# Nanobody design against a DUF4258 domain-containing protein

The target is a DUF4258 domain-containing protein from an unclassified Candidatus Bathyarchaeota archaeon, and the sequence used may be one domain of it. The binder is a 113-residue nanobody (VHH).

Target sequence: MAIQISHPFMSVVLEALRRGIKFTDHAFQVMYSAERMITVDEVVEAVCDGDIIEDYPDDPRGHSCLILGFTRQRRPIHIVCAPKDEFLVIVTAYEPTLNKWAPNFRVRRKT

Starting nanobody: DVQLVESGGGLVQPGGSLRLSCAASESISSFLYMAWYRQGPGEQRELVAVIRRRGRTNYADSVKGRFTISRDNAKNMVYLLMSNLRPEDTAVYYCNRGINGPWGQGTQVTVSS

Co-folded model of the target and the binder:
Amino acid sequence: MAIQISHPFMSVVLEALRRGIKFTDHAFQVMYSAERMITVDEVVEAVCDGDIIEDYPDDPRGHSCLILGFTRQRRPIHIVCAPKDEFLVIVTAYEPTLNKWAPNFRVRRKT
Amino acid sequence: DVQLVESGGGLVQPGGSLRLSCAASESISSFLYMAWYRQGPGEQRELVAVIRRRGRTNYADSVKGRFTISRDNAKNMVYLLMSNLRPEDTAVYYCNRGINGPWGQGTQVTVSS
């Protein structure tokens, strides 16, 4: 049975994104250093298509979350982001790997 | 520029139902998401429901279980089915395409005993 309802924090993320988007220097560094570069448009696509897979309400940077999303070309992207009043902050964005994540990219592998 | 026209509002009694419609001037299948917002008297516009490109939905806590967002890509329509309406649902309702999307005139929903 397919469940079509998103994590409740997803509304907060999407509303922040509607108002604006900002990337940390770290996020750009990771995105541009990737073997296949990750573009801003791909991050936006992945957030809008994505699911929250980890929630970080106590993050010192403010309430943040990890999103698994897919670009229009079905590229899997992990995004750590924190919604603010007037914009969504992208803390990092990367393509998940199988050495750290189970094949669905939703569950961390054991240490 | 995308134009969005809301309709279907009206006066209903508590416990009643309404279906709001949003007609888009462009194909909605290309939008990353569509959403319904509402603005009550003297209040800020608040997000009510979201439907994303692949059909996943999200709802404000205040409307979960009572409202259903849906879309018809062939007709370029987005809908909000509102059931078990309460006086607190009284507002102007707007649809929006999200990022860089314009606001229309909205449609008034009034729930009064």
């Amino acid at each position: 049975m397919a469940i079509q309802i998103s994590h409740p924090f997803m509304s907060v993320v999407l509303e922040a994104l509607r108002r604006g988007i900002k990337f940390t220097d770290h996020a750009f560094q990771v995105m541009y250093s990737a073997e296949r570069m990750i573009t801003v448009d791909e991050v936006v696509e992945a957030v809008c298509d994505g699911d929250i897979i980890e929630d970080y309400p106590d993050d010192p940077r403010g309430h943040s979350c990890l999103i698994l999303g897919f670009t229009r070309q079905r590229r899997p992207i992990h995004i750590v982001c924190a919604p603010k009043d007037e914009f969504l902050v992208i803390v990092t964005a990367y393509e998940p790997t199988l050495n750290k994540w189970a094949p669905n990219f939703r569950v961390r592998r054991k240490t | 520029d995308v134009q969005l026209v809301e309709s279907g509002g009206g006066l209903v009694q508590p416990g009643g139902s309404l279906r709001l419609s949003c007609a888009a001037s462009e194909s909605i299948s290309s939008f990353l998401y569509m959403a319904w917002y509402r603005q009550g008297p003297g209040e800020q516009r608040e997000l009510v429901a979201v439907i994303r490109r692949r059909g996943r939905t999200n709802y404000a806590d205040s409307v979960k279980g009572r409202f259903t967002i849906s879309r018809d890509n062939a007709k370029n329509m987005v809908y909000l089915l509102m059931s078990n309406l309460r006086p607190e649902d009284t507002a102007v309702y707007y649809c929006n395409r999200g990022i860089n999307g314009p606001w229309g005139q909205g449609t008034q929903v009034t729930v009064s005993s």

The target's site takes in its N-terminal stretch (M1 to H7), a helical face running from P8 to R18, a second helix bearing E45, C48 and D49, and the nearby G50, D51 and R72. Both chains are numbered sequentially, so nanobody positions follow no antibody numbering scheme. All structures and outcomes here are computed predictions, unverified by experiment.

Each mutant is made from, and compared with, the best design so far, beginning with the starting nanobody. Edits always refer to nanobody residues.

## 1. G98W

G98W is predicted to bind far worse. G98, in CDR3, only grazes the target's R18, and with tryptophan there the model finds no reliable placement for the nanobody. The large ring may not fit, or the loop may need the backbone freedom of glycine.

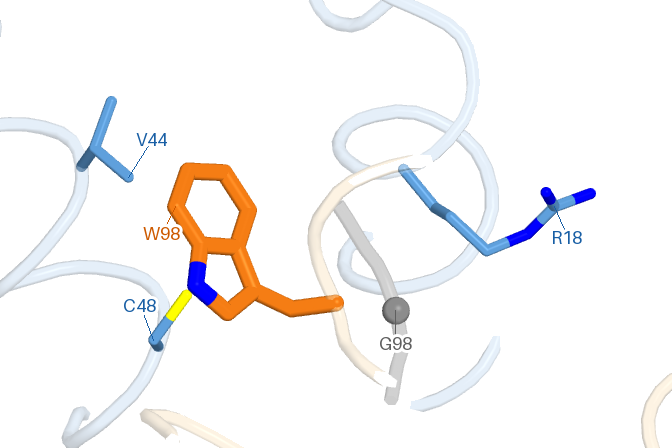
G98W near target R18, V44 and C48, with the old side chain gray, the new one orange and target residues blue. Only one of the repeated predictions is pictured each time, with dashes for its possible hydrogen bonds; the description keeps to bonds found in a majority of the models.

## 2. N58K

N58K gives a large predicted loss. In CDR2, N58 rests against the target's S6 and S11, and hydrogen-bonds to S11 and the backbone of H7. The mutant's position on the target is uncertain, plausibly because a long, charged lysine cannot reproduce the bonds of a compact amide.

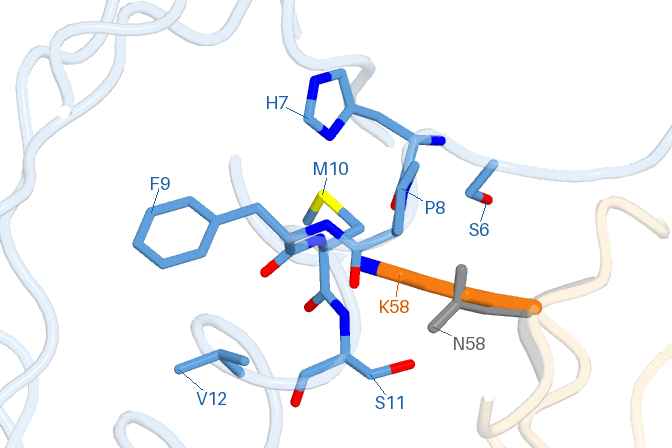
N58K laid onto the earlier design's pose, near target S6, H7 and S11.

## 3. G98S

With G98S, predicted binding is much worse. The glycine's faint contact with target R18 gives way to a complex that cannot be modelled with confidence. Since small serine fares like tryptophan, bulk alone is an unlikely explanation, and CDR3 may depend on a backbone shape that favors glycine.

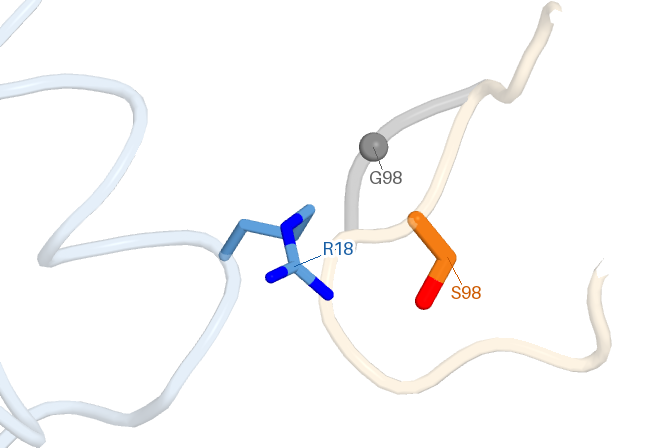
G98S laid onto the earlier design's pose, near target R18.

## 4. S30D

S30D leaves predicted binding about the same. This CDR1 position hydrogen-bonds to target R72 through its backbone both before and after the edit, and the new acid forms no salt bridge. Elsewhere, the nanobody's R56 loses its bond to the backbone of target D49. The edit is not kept.

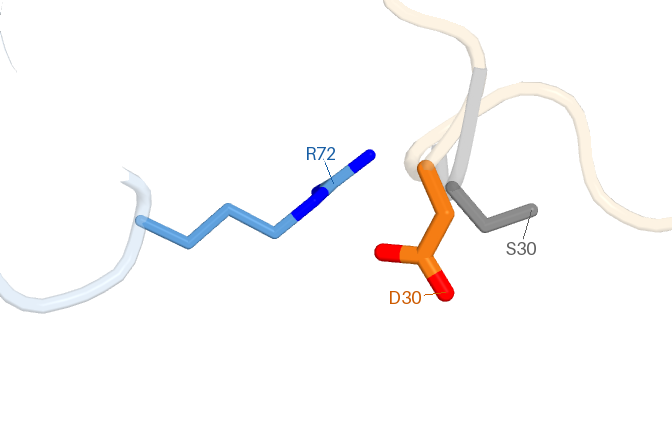
S30D beside target R72.

## 5. N58S

N58S is predicted to bind far worse, and no dependable pose emerges. Serine is polar like asparagine, but it is shorter and probably cannot span the gap to both the target's S11 and its H7 backbone.

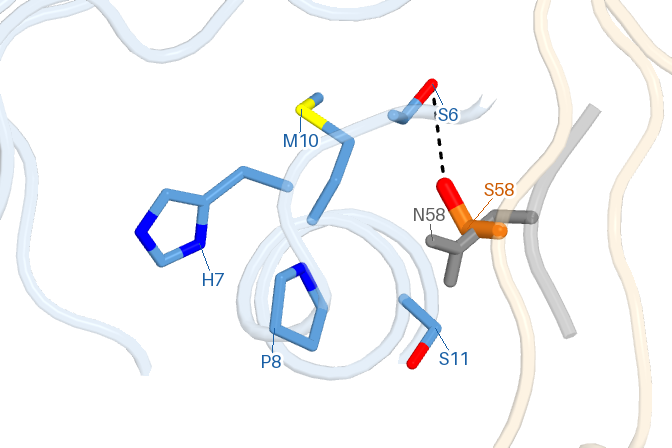
N58S near target S6, H7 and S11.

## 6. S30G

S30G makes essentially no predicted difference. Glycine keeps the backbone hydrogen bond to target R72, which suggests that the serine side chain adds little. The starting nanobody remains the best design so far.

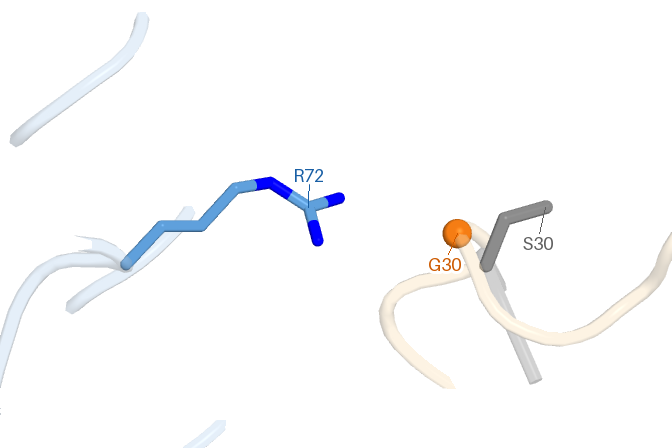
S30G beside target R72.

## 7. R52T and T57A

Together, R52T and T57A bring a large predicted loss. In CDR2, R52 forms a salt bridge with target D51, lies against L14, and hydrogen-bonds to S6 and the backbones of C48 and G50. T57 pairs its backbone with target Q4 and S6.

The mutant cannot be placed reliably. Threonine lacks the reach and charge for arginine's network, which is a plausible cause, but the effects of the two edits cannot be separated.

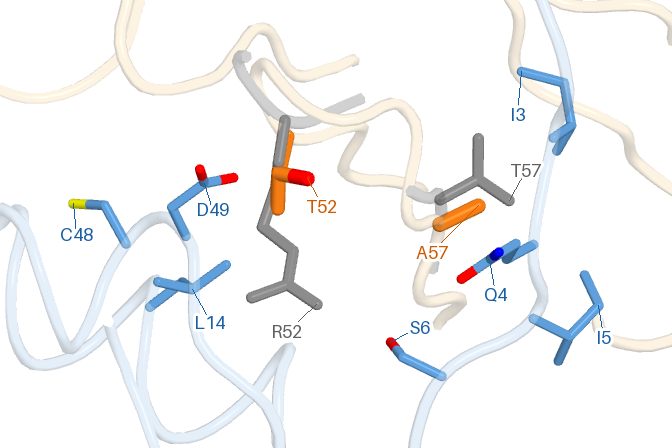
R52T and T57A near target Q4, S6, L14, C48 and D49.

## 8. R54K and N58F

The mutant carrying R54K and N58F is predicted to bind much worse, and its pose is unresolved. R54, in CDR2, originally lies against target D49 and forms a salt bridge with it. Lysine retains that positive charge, whereas phenylalanine at 58 cannot make the amide's hydrogen bonds. The earlier results at 58 cast suspicion on N58F, though neither edit is tested alone.

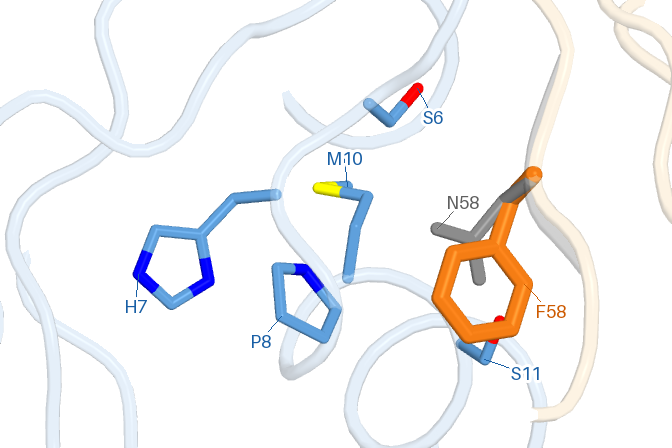
N58F laid onto the earlier design's pose, near target S6, H7 and S11.

## 9. T57L

T57L is predicted to bind better. Leucine keeps the backbone pairing with target Q4 and S6, gives up a further hydrogen bond that threonine makes to the Q4 backbone, and adds packing against I3 and I5. The nanobody's Y59 also comes to rest on I5. Meanwhile, its Y33 loses a bond to the target's L14 backbone, and its R54 no longer packs against D49.

The gain probably comes from covering the target's two hydrophobic isoleucines while preserving the strand-like pairing. This mutant becomes the best design so far, and L57 is carried forward.

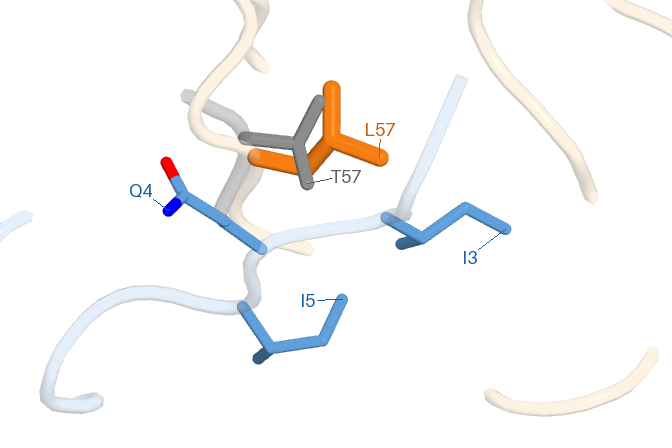
T57L against target I3, Q4 and I5.

## 10. L57A and I99Q

Combining L57A with I99Q produces a large predicted loss, with no trustworthy model of the complex. Alanine is too short to cover target I3 and I5 as leucine does, and glutamine puts a polar group where CDR3's I99 meets target L17. Either loss of hydrophobic contact could be responsible.

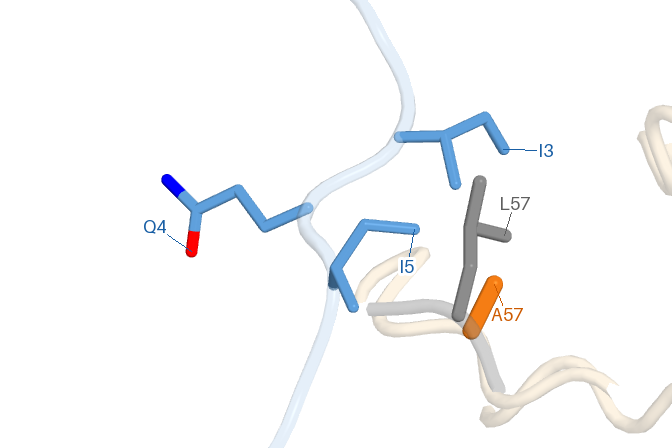
L57A near target I3, Q4 and I5.

## 11. Y59H and N96S

Y59H with N96S is predicted to bind far worse. Y59 lies against target I5, which the smaller, more polar histidine only brushes. In CDR3, N96 has a marginal contact with target R18, and serine makes no consistent contact. Weaker packing on I5 may contribute, but so may a change in CDR3's shape.

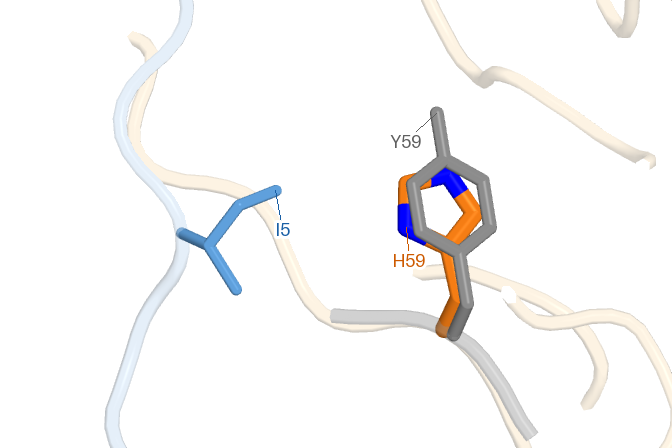
Y59H beside target I5.

## 12. Y33N

Y33N causes a large predicted loss. The CDR1 tyrosine sits against target C48, and with asparagine in its place the pose becomes uncertain. A small polar side chain probably cannot fill the space that the ring occupies.

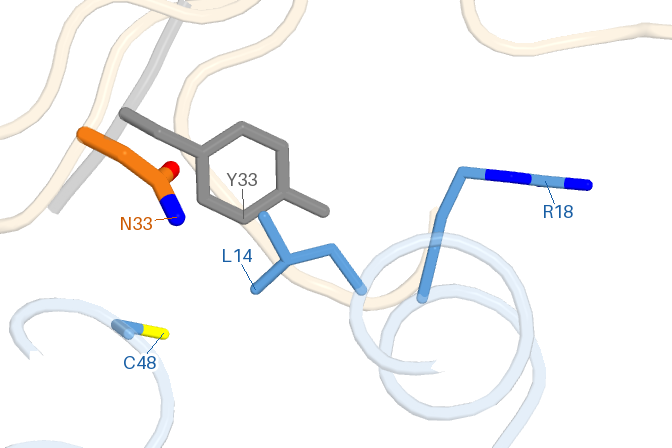
Y33N near target L14, R18 and C48.

## 13. N58I

For N58I, predicted binding is again far worse, and the model settles on no convincing arrangement. In the best design so far, N58 hydrogen-bonds to target S6, S11 and the H7 backbone. Isoleucine is similar in size but has no polar group. Taken with lysine and serine, this suggests that the position needs both the length and the bonding pattern of asparagine.

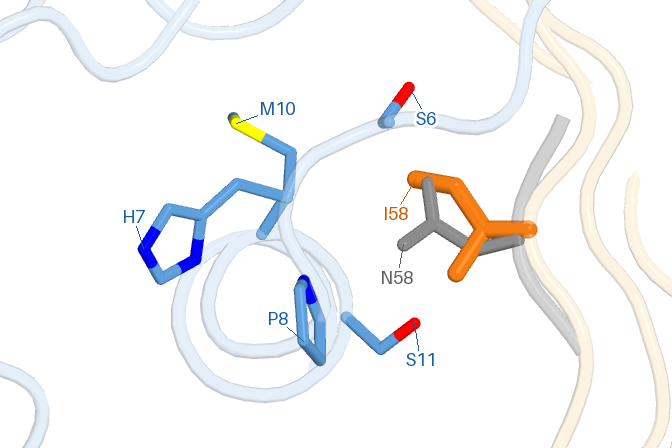
N58I laid onto the earlier design's pose, near target S6, H7 and S11.

## 14. Y33L

Y33L is predicted to bind much worse. Leucine still meets target C48, and the nanobody's L32 and Y37 gain packing on target R72 and R18, respectively. However, its R52 loses contact with target M10 and L14. Since neither leucine nor asparagine stands in for tyrosine, the ring may help organize the neighboring side chains.

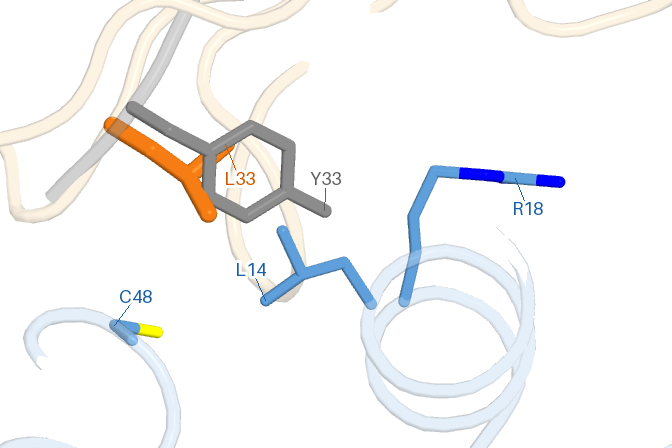
Y33L near target L14, R18 and C48.

## 15. S30M and R53K

S30M and R53K together give a large predicted loss. Methionine loses the backbone hydrogen bond to target R72 that serine, aspartate and glycine all make. In CDR2, R53 forms a salt bridge with target D49 in the best design so far, and lysine gives this up while staying close to the like-charged R72.

The nanobody's R54 regains packing on D49, while R56 loses its bond to that residue's backbone. The result cannot be pinned on either edit alone.

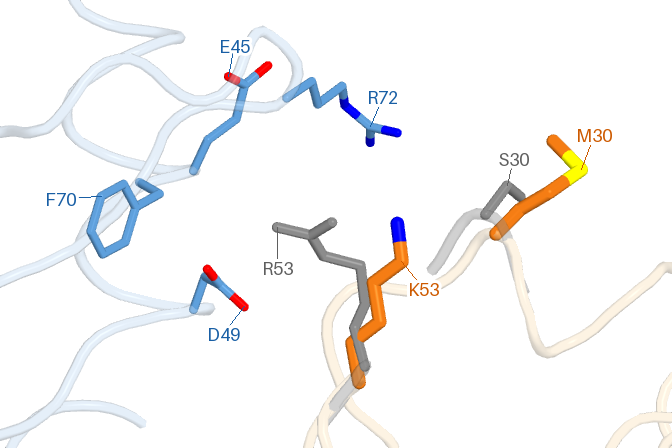
R53K and S30M near target E45, D49, F70 and R72.

## 16. L32R and R54K

L32R plus R54K is predicted to bind far worse, leaving the nanobody without a well-defined position. L32, in CDR1, rests on target C48, and arginine would bring a charge to that nonpolar contact, not far from target R72. Lysine may also fail to reproduce R54's combination of a salt bridge to target D49 and a hydrogen bond to its backbone. Either edit could account for the loss.

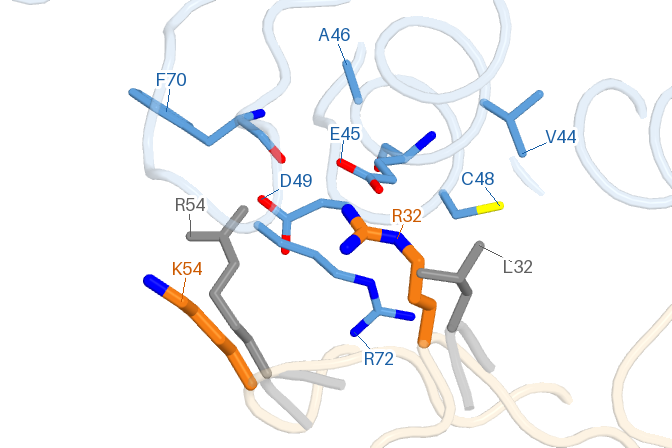
L32R and R54K laid onto the earlier design's pose, near target E45, C48, D49 and R72.

## 17. L32D

L32D brings a large predicted loss. Aspartate stays against target C48 and adds a salt bridge to R72, while the nanobody's R53 and R54 gain packing on target R72 and D49, respectively. These added contacts do not explain the result. One possibility is that burying a charge in place of leucine costs more than the salt bridge returns.

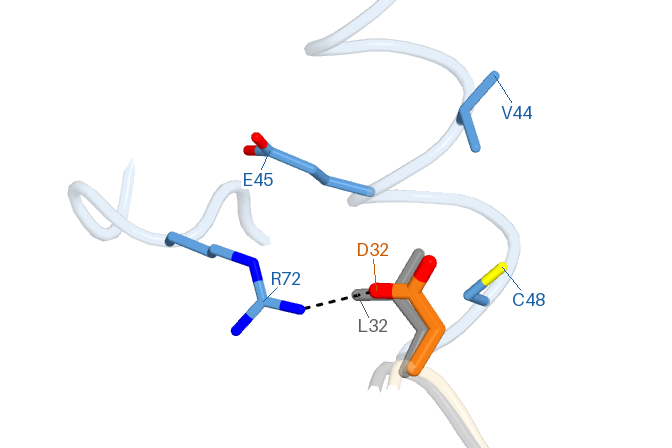
L32D near target V44, E45, C48 and R72.

## 18. R53K and G55S

R53K with G55S is predicted to bind better. In CDR2, G55 only skims target Q4, whereas serine lies against I3 and forms a backbone-to-backbone hydrogen bond with Q4. K53 again gives up the salt bridge to target D49 and stays near R72. The nanobody's N58 trades its hydrogen bond to target S11 for packing, R54 loses its bond to the D49 backbone, and L57 loses one to S6 while keeping its backbone pairing.

Extended pairing with the target's N-terminus is a plausible source of the gain, although neither edit is isolated. Both are kept.

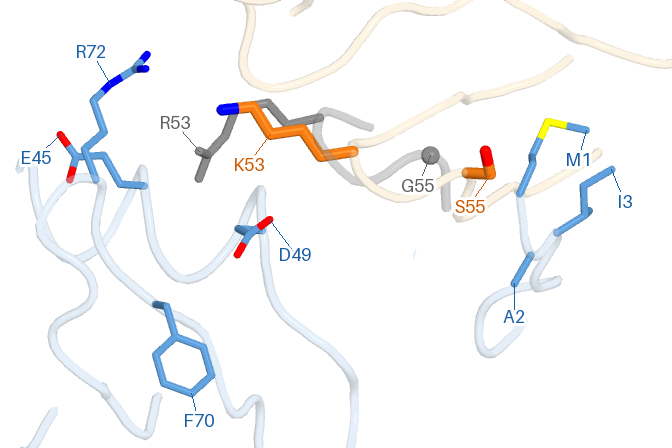
G55S and R53K near target M1, A2, I3, D49 and R72.

## What this target wants from a binder

The best design overall carries R53K, G55S and T57L. It is predicted to bind far better than the starting nanobody, and its interface is modelled with confidence.

Final nanobody: DVQLVESGGGLVQPGGSLRLSCAASESISSFLYMAWYRQGPGEQRELVAVIRKRSRLNYADSVKGRFTISRDNAKNMVYLLMSNLRPEDTAVYYCNRGINGPWGQGTQVTVSS

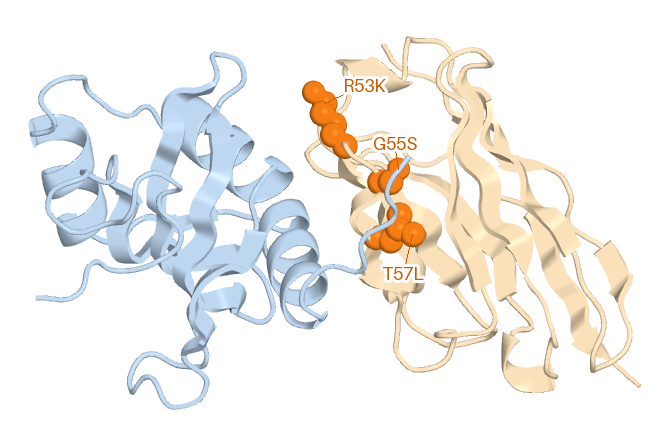
The final complex, with the target pale blue, the nanobody pale orange and side chains that differ from the start as orange spheres.

The predictions favor a CDR2 that runs along the target's N-terminus, pairing with the backbone of Q4 and S6 and covering I3 and I5. Leucine at nanobody position 57 has the clearest support, flanked by S55 and Y59. Position 58 favors asparagine, whose compact amide suits the target's H7 backbone and S11.

The target's acidic D49 and D51 are met by the nanobody's R52, R54 and R56, and keeping these arginines is the cautious choice, though none is tested alone. Around target C48 and L14, the predictions favor nonpolar L32 and aromatic Y33. The nanobody's Y37, L47 and I99 complete the interface at target E15 and R18, S11, and L17, respectively. Position 30 binds through its backbone and accepts serine, glycine or aspartate with little predicted change.

The predictions argue against replacing the nanobody's N58, Y33 or G98, against a charge at position 32 even when it adds a salt bridge, and, less certainly, against trimming the side chains that cover the target's isoleucines.